Side-chain edits in a minibinder for a VOC family protein

The starting design is a 68-residue minibinder that lays two helices against its target, a VOC family protein from Actinomycetes. All structures and binding outcomes here come from computation, and none from measurement.

Target sequence: MELQRLHTSDIGAAMAFYREAFGWEFDDLGFGTMVRRPGYGDHLEATTDPDIRQRQADVNTPPGFEDAVAWFALAAPGEPPHWHVAFAVADRDRTVADAKRLGARILSEDDTEWTRAALIRDPQGAEFTASQFTPPSG

Starting binder sequence: SEEELKENIALAELLFDQLMLLIGMLESLKAFAKRHKTKEIREKVKEFDRVLRKYAKVLFEQMEKVNQ

Structure prediction before any mutation:
């Protein structure tokens, strides 16, 4: 499972570009910009599970996220704009140990209420995040 | 049944993917909130956290169906 975010210095300009280039849609959720790909749920129905939209509608989830594929975040001062990927992992510490053995560098680790994450640079210099789902109890 | 289990797994995976996206967005918002310490931003963090927790409960209920 891959999670994609854009780090950009100008969220409005990025929305305009990707809307024109790829037809993406955007929601300002009051805390960030969610990227929706129209028809993403229809693609899932055609390739994975033909009734999945109906089954999702039958559970009581908050609405509005069915086509969500990415988000935009404001780049830090001086940070070059770039796309960043996070991979969901079963165990952040095991992934870190394996990455080190394979020649990667661990740039940082961060434990939050919901995740245990690590920013990793592979031996060729590409960066990604490994993120473990660690939900709060209750 | 085997088909019911397959359907329950597929929905759980979809809900998990969506929840992980929401968590990433929350973490971006919290990082922004540390730079811009206003009541409005703190309230937005709280509101989104509430939405996330509702989403997580639905995922956990769906995961229980997978383990049946």
């Amino acid at each position: 499972m891959e999670l994609q975010r854009l780090h950009t210095s100008d969220i409005g300009a990025a929305m305009a570009f990707y809307r024109e280039a790829f037809g993406w849609e955007f929601d300002d959720l009051g805390f960030g910009t969610m990227v929706r790909r129209p028809g993403y749920g229809d693609h899932l129905e055609a390739t994975t599970d033909p009734d999945i939209r109906q089954r999702q509608a039958d559970v009581n989830t908050p609405p509005g996220f069915e086509d969500a594929v990415a988000w935009f975040a404001l780049a830090a001062p001086g940070e070059p704009p770039h796309w960043h990927v996070a991979f969901a992992v079963a165990d952040r510490d095991r992934t870190v140990a394996d990455a080190k053995r394979l020649g990667a560098r661990i740039l940082s680790e961060d434990d939050t209420e919901w995740t245990r994450a690590a920013l990793i640079r592979d031996p060729q210099g590409a960066e990604f995040t490994a993120s473990q789902f660690t939900p709060p109890s209750g | 049944s085997e088909e019911e289990l397959k359907e329950n797994i597929a929905l759980a995976e979809l809900l998990f993917d969506q929840l992980m996206l929401l968590i990433g967005m929350l973490e971006s918002l919290k990082a922004f909130a540390k730079r811009h310490k206003t009541k409005e931003i703190r309230e937005k963090v709280k509101e989104f956290d509430r939405v996330l927790r509702k989403y997580a409960k639905v995922l956990f209920e769906q995961m229980e169906k997978v383990n049946q």

The binder's first helix runs from the target's Ile52, Arg55 and Gln56, past its strand residues Trp71 and Phe133, to its loop residue Phe31. The second helix meets the target's Thr61 and Pro62 on one side and its Glu113, Trp114 and Phe133 on the other. Each round makes one edit to the binder and compares the variant with the reference, meaning the best design so far.

Round 1. Does L52V weaken or strengthen the binder's grip on the target?

Prediction: It strengthens it greatly. In the second helix, Leu52 rests against the target's Trp114, and the shorter valine keeps that contact. Elsewhere, binder Leu11 moves from the target's Arg55 and Gln56 to its Asp49, and binder Gln18 reaches the target's Phe65. Less bulk may let the whole binder settle more comfortably. L52V is carried forward in the new reference.

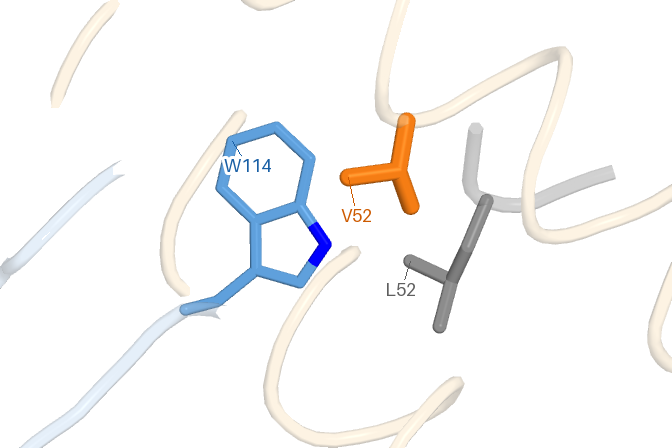
L52V beside the target's Trp114, with the old side chain in gray, the new one in orange and target residues in blue. These views use one predicted model apiece and draw its polar contacts as dashes; the text goes by what most predictions agree on, which may be fewer bonds.

Round 2. Suppose F60D is swapped in. Would that be an upgrade for binding?

Prediction: No, more of a wash. Phe60, late in the second helix, lies against the target's Phe133 and Pro135, while aspartate finds no lasting partner. Those ring contacts apparently contribute little. The reference keeps Phe60.

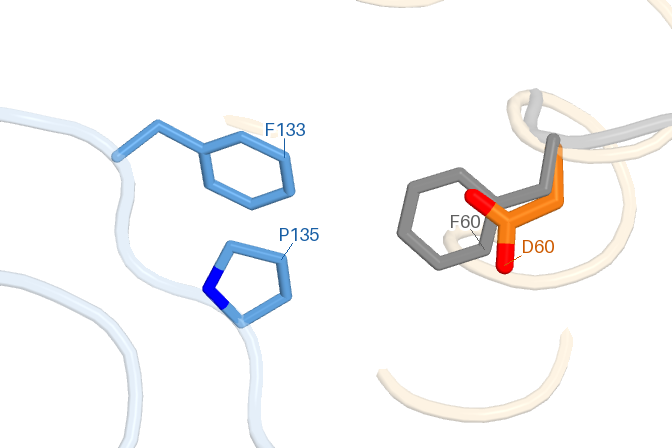
F60D with the target's Phe133 and Pro135.

Round 3. Is the F16Q variant a stronger binder than the reference?

Prediction: No, about equivalent. Phe16 in the first helix touches the target's Ala88 and Phe133, and glutamine retains only the latter contact. A polar side chain with a short hydrocarbon stem seems to serve as well as the ring. The edit is set aside.

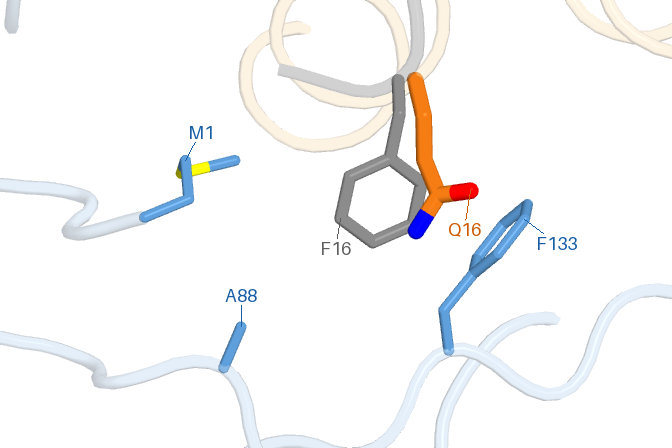
F16Q with the target's Met1, Ala88 and Phe133.

Round 4. Does L19F loosen or tighten the binder's hold?

Prediction: It loosens it. Leu19 in the first helix sits against the target's Phe133. Phenylalanine keeps that partner and also reaches the target's Trp114, but binder Met25 parts from the target's Phe65. The rigid ring may crowd a space that leucine already fills well, so Leu19 stays.

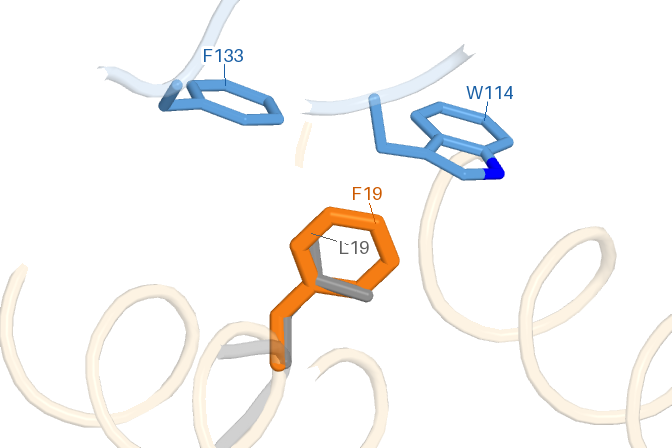
L19F with the target's Trp114 and Phe133.

Round 5. Would swapping in V52W be an upgrade for binding?

Prediction: No, a downgrade. Binder Val52 touches the target's Trp114, whereas tryptophan lies against the target's Thr61, Pro62 and Phe65. The neighboring binder residue Arg53 also loses touch with Trp114. The large indole probably cannot fit where valine does and forces a less favorable seating. Val52 is retained.

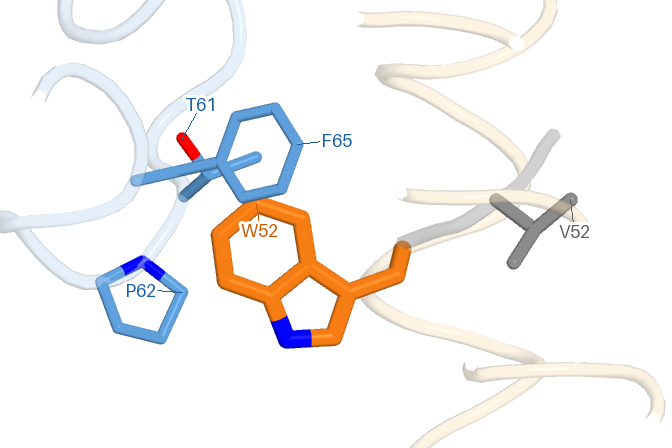
V52W with the target's Thr61, Pro62 and Phe65, the earlier binder overlaid on the new pose.

Round 6. Does the M20F variant bind more strongly than the reference?

Prediction: No, about equally. Met20 in the first helix meets the target's Met1, Leu3 and Phe133. Phenylalanine keeps Leu3 and exchanges the others for the target's Glu2, Ala86, Phe87, Ala88 and Ser131, while binder Leu21 loses the target's Trp71. Gains and losses may cancel, and the reference is unchanged.

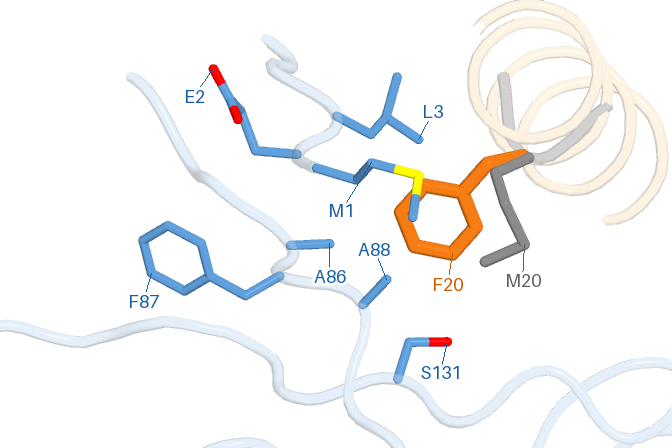
M20F among the target's Met1, Glu2, Leu3, Ala86, Phe87, Ala88 and Ser131.

Round 7. Does E27Y weaken or strengthen the grip?

Prediction: Neither, the grip is essentially unchanged. Glu27 in the first helix forms a hydrogen bond with the target's Thr112. Tyrosine does too, and it also leans on the target's Trp114 and bonds to that residue's backbone. The added contacts bring no clear benefit, for reasons the structure leaves open. Glu27 stays.

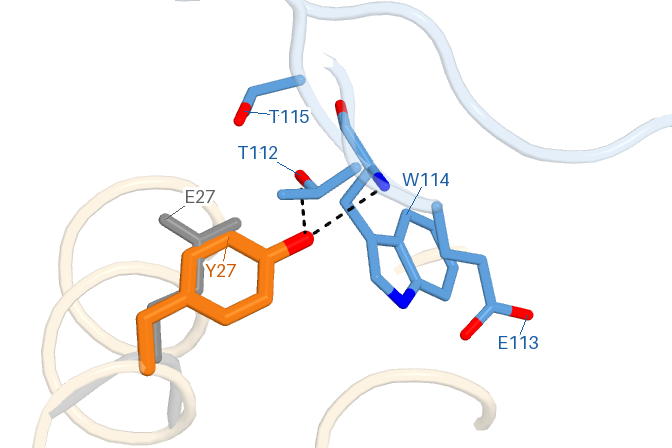
E27Y with the target's Thr112, Glu113, Trp114 and Thr115.

Round 8. Suppose the binder takes R53V. Is that an upgrade?

Prediction: No, it comes out about even. Arg53 in the second helix makes a salt bridge with the target's Glu113 and touches its Trp114. Valine preserves only the nonpolar contact. The charge pair seems dispensable, as is common when water competes for both partners. The edit is not kept.

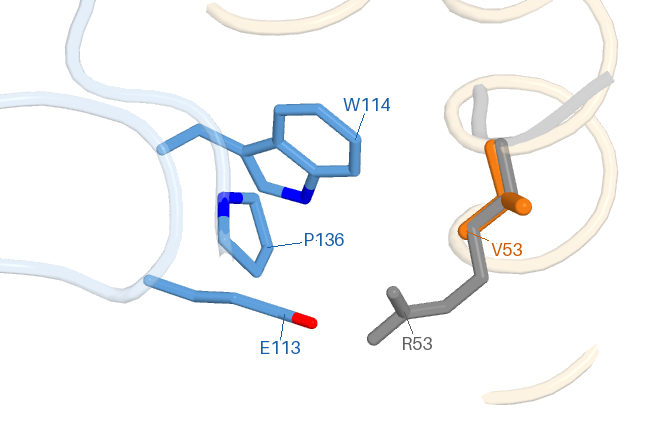
R53V with the target's Glu113, Trp114 and Pro136.

Round 9. Is the Y55N variant a stronger binder than the reference?

Prediction: No, roughly equivalent. Tyr55 in the second helix covers the target's Val59 and Thr61. Asparagine gives up that packing but forms a hydrogen bond with Thr61, which plausibly makes up for the missing ring. The reference keeps Tyr55.

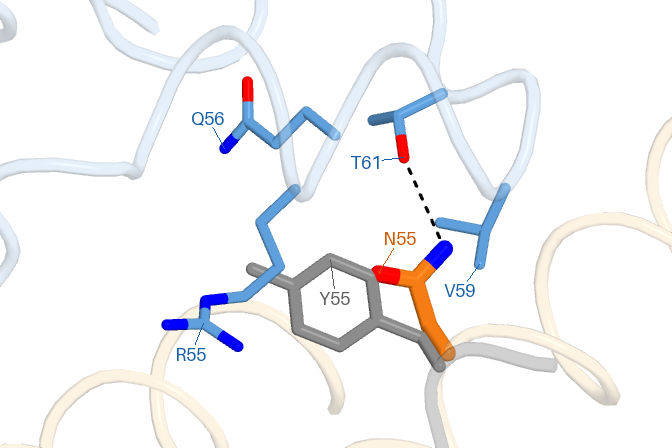
Y55N with the target's Arg55, Gln56, Val59 and Thr61.

Round 10. Does Y55V weaken or strengthen the binder's hold?

Prediction: It weakens it. Where binder Tyr55 rests on the target's Val59 and Thr61, valine only grazes its Thr61 and Pro62, and contacts shift along the first helix too. Taken with the asparagine result, this suggests that the position needs either reach or a hydrogen bond, and valine supplies neither. Tyr55 remains.

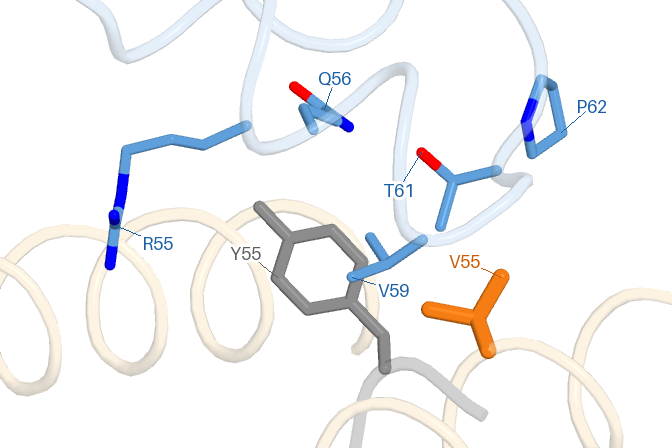
Y55V with the target's Arg55, Gln56, Val59, Thr61 and Pro62.

Round 11. If F16L is swapped in, is binding upgraded?

Prediction: No, it is a wash. Like glutamine at this binder position, leucine holds on to the target's Phe133 and lets go of its Ala88. With aromatic, aliphatic and polar side chains faring alike, the site looks permissive. The reference stands.

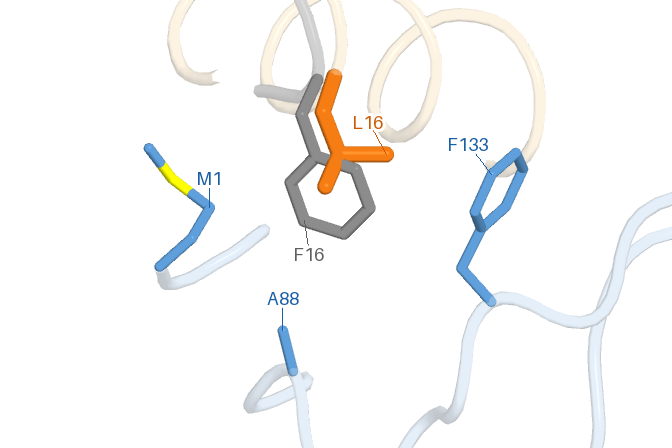
F16L with the target's Met1, Ala88 and Phe133.

Round 12. Does the L29V variant bind more strongly than the reference?

Prediction: No, about the same. Leu29 in the first helix touches Phe31 in a target loop, and valine does likewise. Binder Lys44 now reaches that ring as well, but this modest trimming seems to alter the fit too little to matter. The edit is not carried forward.

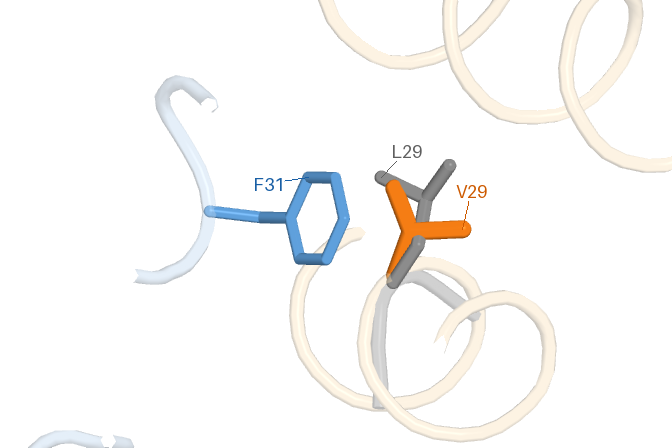
L29V beside the target's Phe31.

Round 13. Does I23V loosen or tighten the grip?

Prediction: Neither, it hardly changes. Ile23 in the first helix spans the target's Trp114 and Phe133. Valine, one carbon shorter, reaches only Trp114. Other binder residues, including Leu19 and Leu59, still cover Phe133, which may be why the loss is tolerated. Ile23 stays.

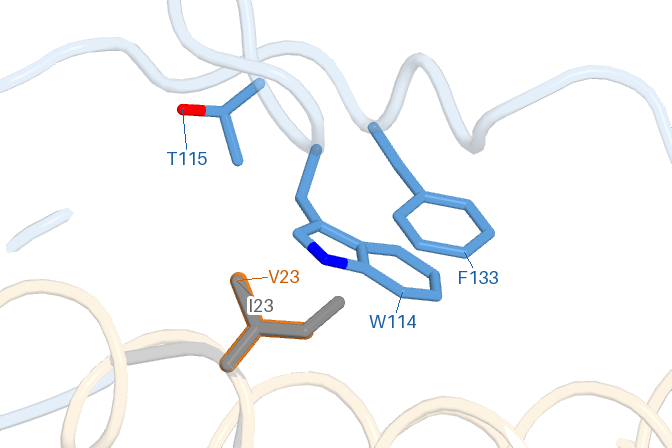
I23V with the target's Trp114, Thr115 and Phe133.

Round 14. Suppose V52Y is swapped in. Would that be an upgrade?

Prediction: No, a large downgrade. Tyrosine abandons valine's contact with the target's Trp114 and meets the target's Met34, Thr61 and Pro62, while binder Phe48 comes away from Pro62. As with tryptophan, an aromatic ring seems too bulky for the original seating. Burying an unpaired hydroxyl could add to the cost, though the contacts do not establish this. Val52 is retained.

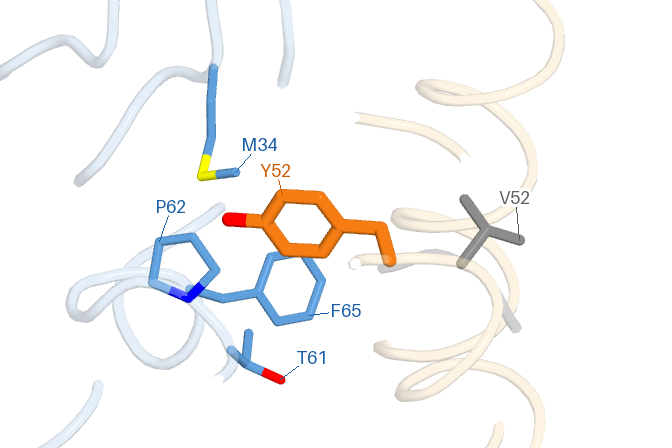
V52Y with the target's Met34, Thr61, Pro62 and Phe65, the earlier binder overlaid on the new pose.

Round 15. Is the D17V variant a stronger binder than the reference?

Prediction: No, the two are comparable. Aspartate and valine at this first-helix position both touch the target's Met1, so the charge appears unimportant. Binder Tyr55 gains a hydrogen bond to the target's Gln56 without evident benefit. The reference keeps Asp17.

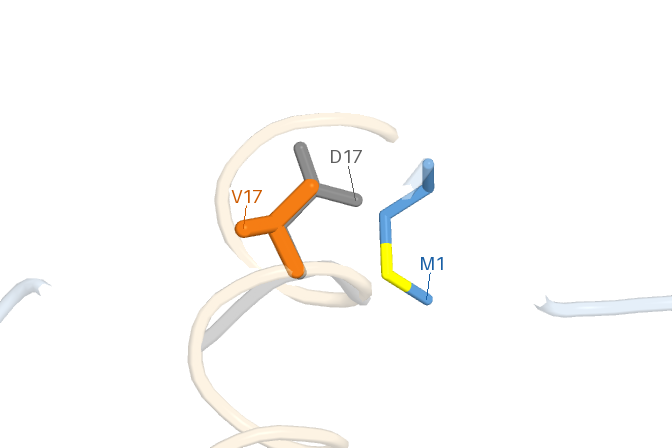
D17V beside the target's Met1.

Round 16. Does L11W weaken or strengthen the grip on the target?

Prediction: It weakens it. Leu11, early in the first helix, touches the target's Asp49, while tryptophan lies along the target's Arg55, Gln56 and Val59. In this arrangement binder Glu7 comes near the target's Asp49 and Asp51, and binder Leu14 loses the target's Thr48. Repulsion between the acids and the lost packing may outweigh what the ring adds. Leu11 stays.

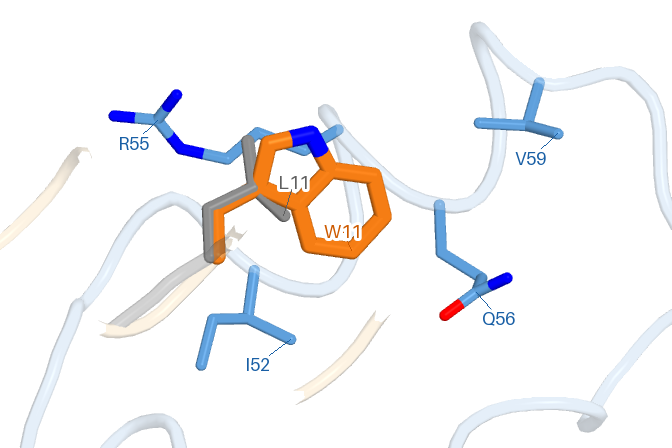
L11W with the target's Ile52, Arg55, Gln56 and Val59, the earlier binder overlaid on the new pose.

Round 17. Would swapping in L29A be an upgrade for binding?

Prediction: Yes, an upgrade. Alanine touches the target's Phe31 just as leucine does. Farther along the first helix, binder Phe32 now meets the target's Leu74, and binder Arg35 forms a hydrogen bond to that leucine's backbone, although some contacts elsewhere lapse. Alanine may let this end of the helix draw closer than leucine or valine allows. L29A joins L52V in the new reference.

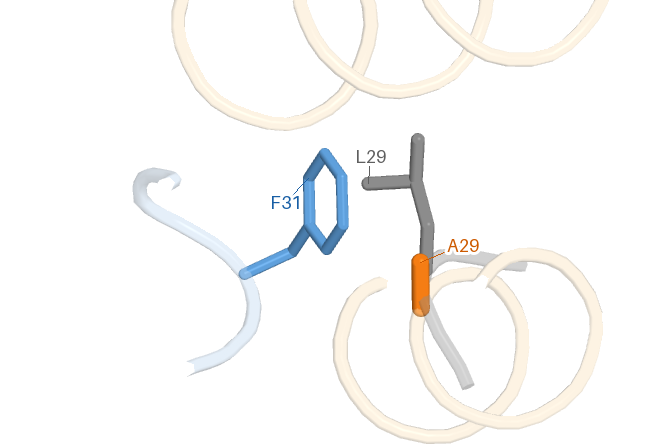
L29A beside the target's Phe31.

Round 18. Does the F60L variant bind more strongly than the new reference?

Prediction: No, about equally. Leucine gives up the contacts of binder Phe60 with the target's Phe133 and Pro135 and makes no persistent ones of its own. Binder Arg53 regains the target's Trp114. As with aspartate, losing the ring seems to cost little. The edit is set aside.

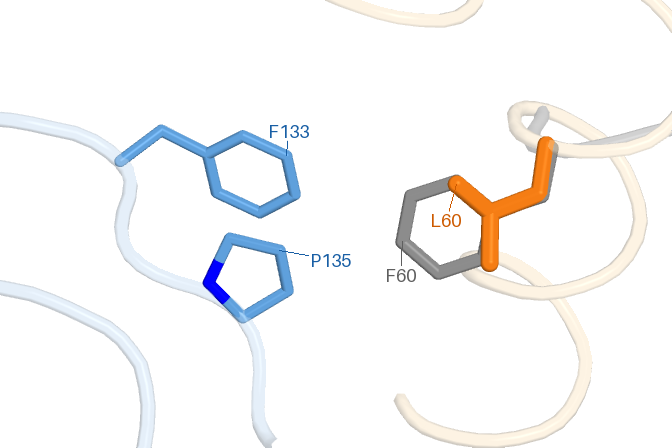
F60L with the target's Phe133 and Pro135.

Round 19. Does V45I loosen or tighten the binder's hold?

Prediction: Neither, the hold is much the same. Val45 in the second helix rests on the target's Phe31, and so does isoleucine, while binder Lys44 picks up the target's Gly30. There appears to be room for the extra carbon but little reward for it. Val45 stays.

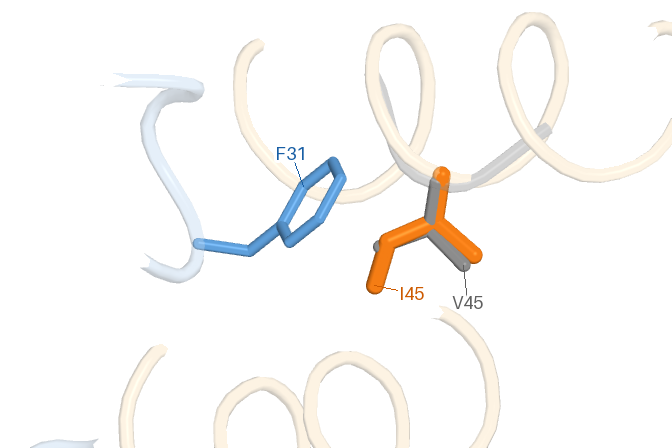
V45I beside the target's Phe31.

The best design overall is L29A/L52V, which is predicted to bind far better than the start and has a confidently modelled interface.

Final binder sequence: SEEELKENIALAELLFDQLMLLIGMLESAKAFAKRHKTKEIREKVKEFDRVVRKYAKVLFEQMEKVNQ

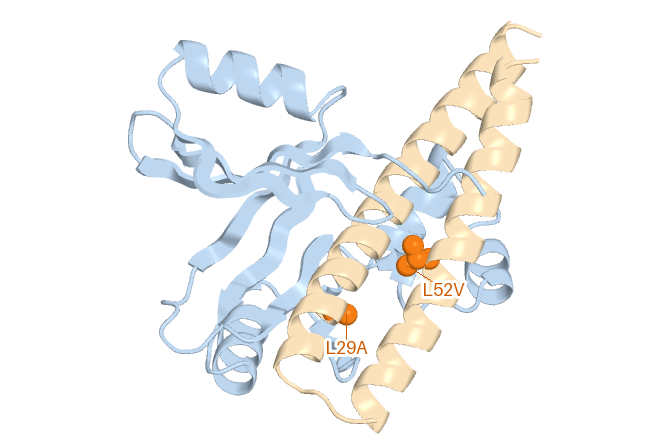
The whole final complex, with the target in pale blue, the binder in pale orange and the side chains changed by L29A/L52V as orange spheres.

The predictions favor a largely nonpolar binder face fitted closely around the target's aromatic residues. Binder Leu19, Ile23, Val52, Ala56 and Leu59 cover the target's Trp114 and Phe133. Binder Leu21, Leu22 and Met25 cover its Phe65 and Trp71, and binder Ala29, Phe32, Val45 and Phe48 surround its Phe31. Many of these positions are never edited, so their importance rests on the modelled structure alone.

The clearest predicted preferences are for small side chains: valine at binder position 52, against the target's Trp114, and alanine at binder position 29, against its Phe31. Leucine suits binder positions 11 and 19. Binder position 55 does best with a side chain that engages the target's Thr61, by packing as tyrosine does or by hydrogen bonding as asparagine does. Binder positions 16, 17, 20, 23, 27, 45, 53 and 60 accept the replacements tried with little change in expected binding.

The predictions argue against tryptophan or tyrosine at binder position 52, phenylalanine at 19, tryptophan at 11 and valine at 55. Each of those aromatic edits finds new target partners yet lowers predicted binding, so a side chain is best judged by how it lets both helices sit as well as by what it touches.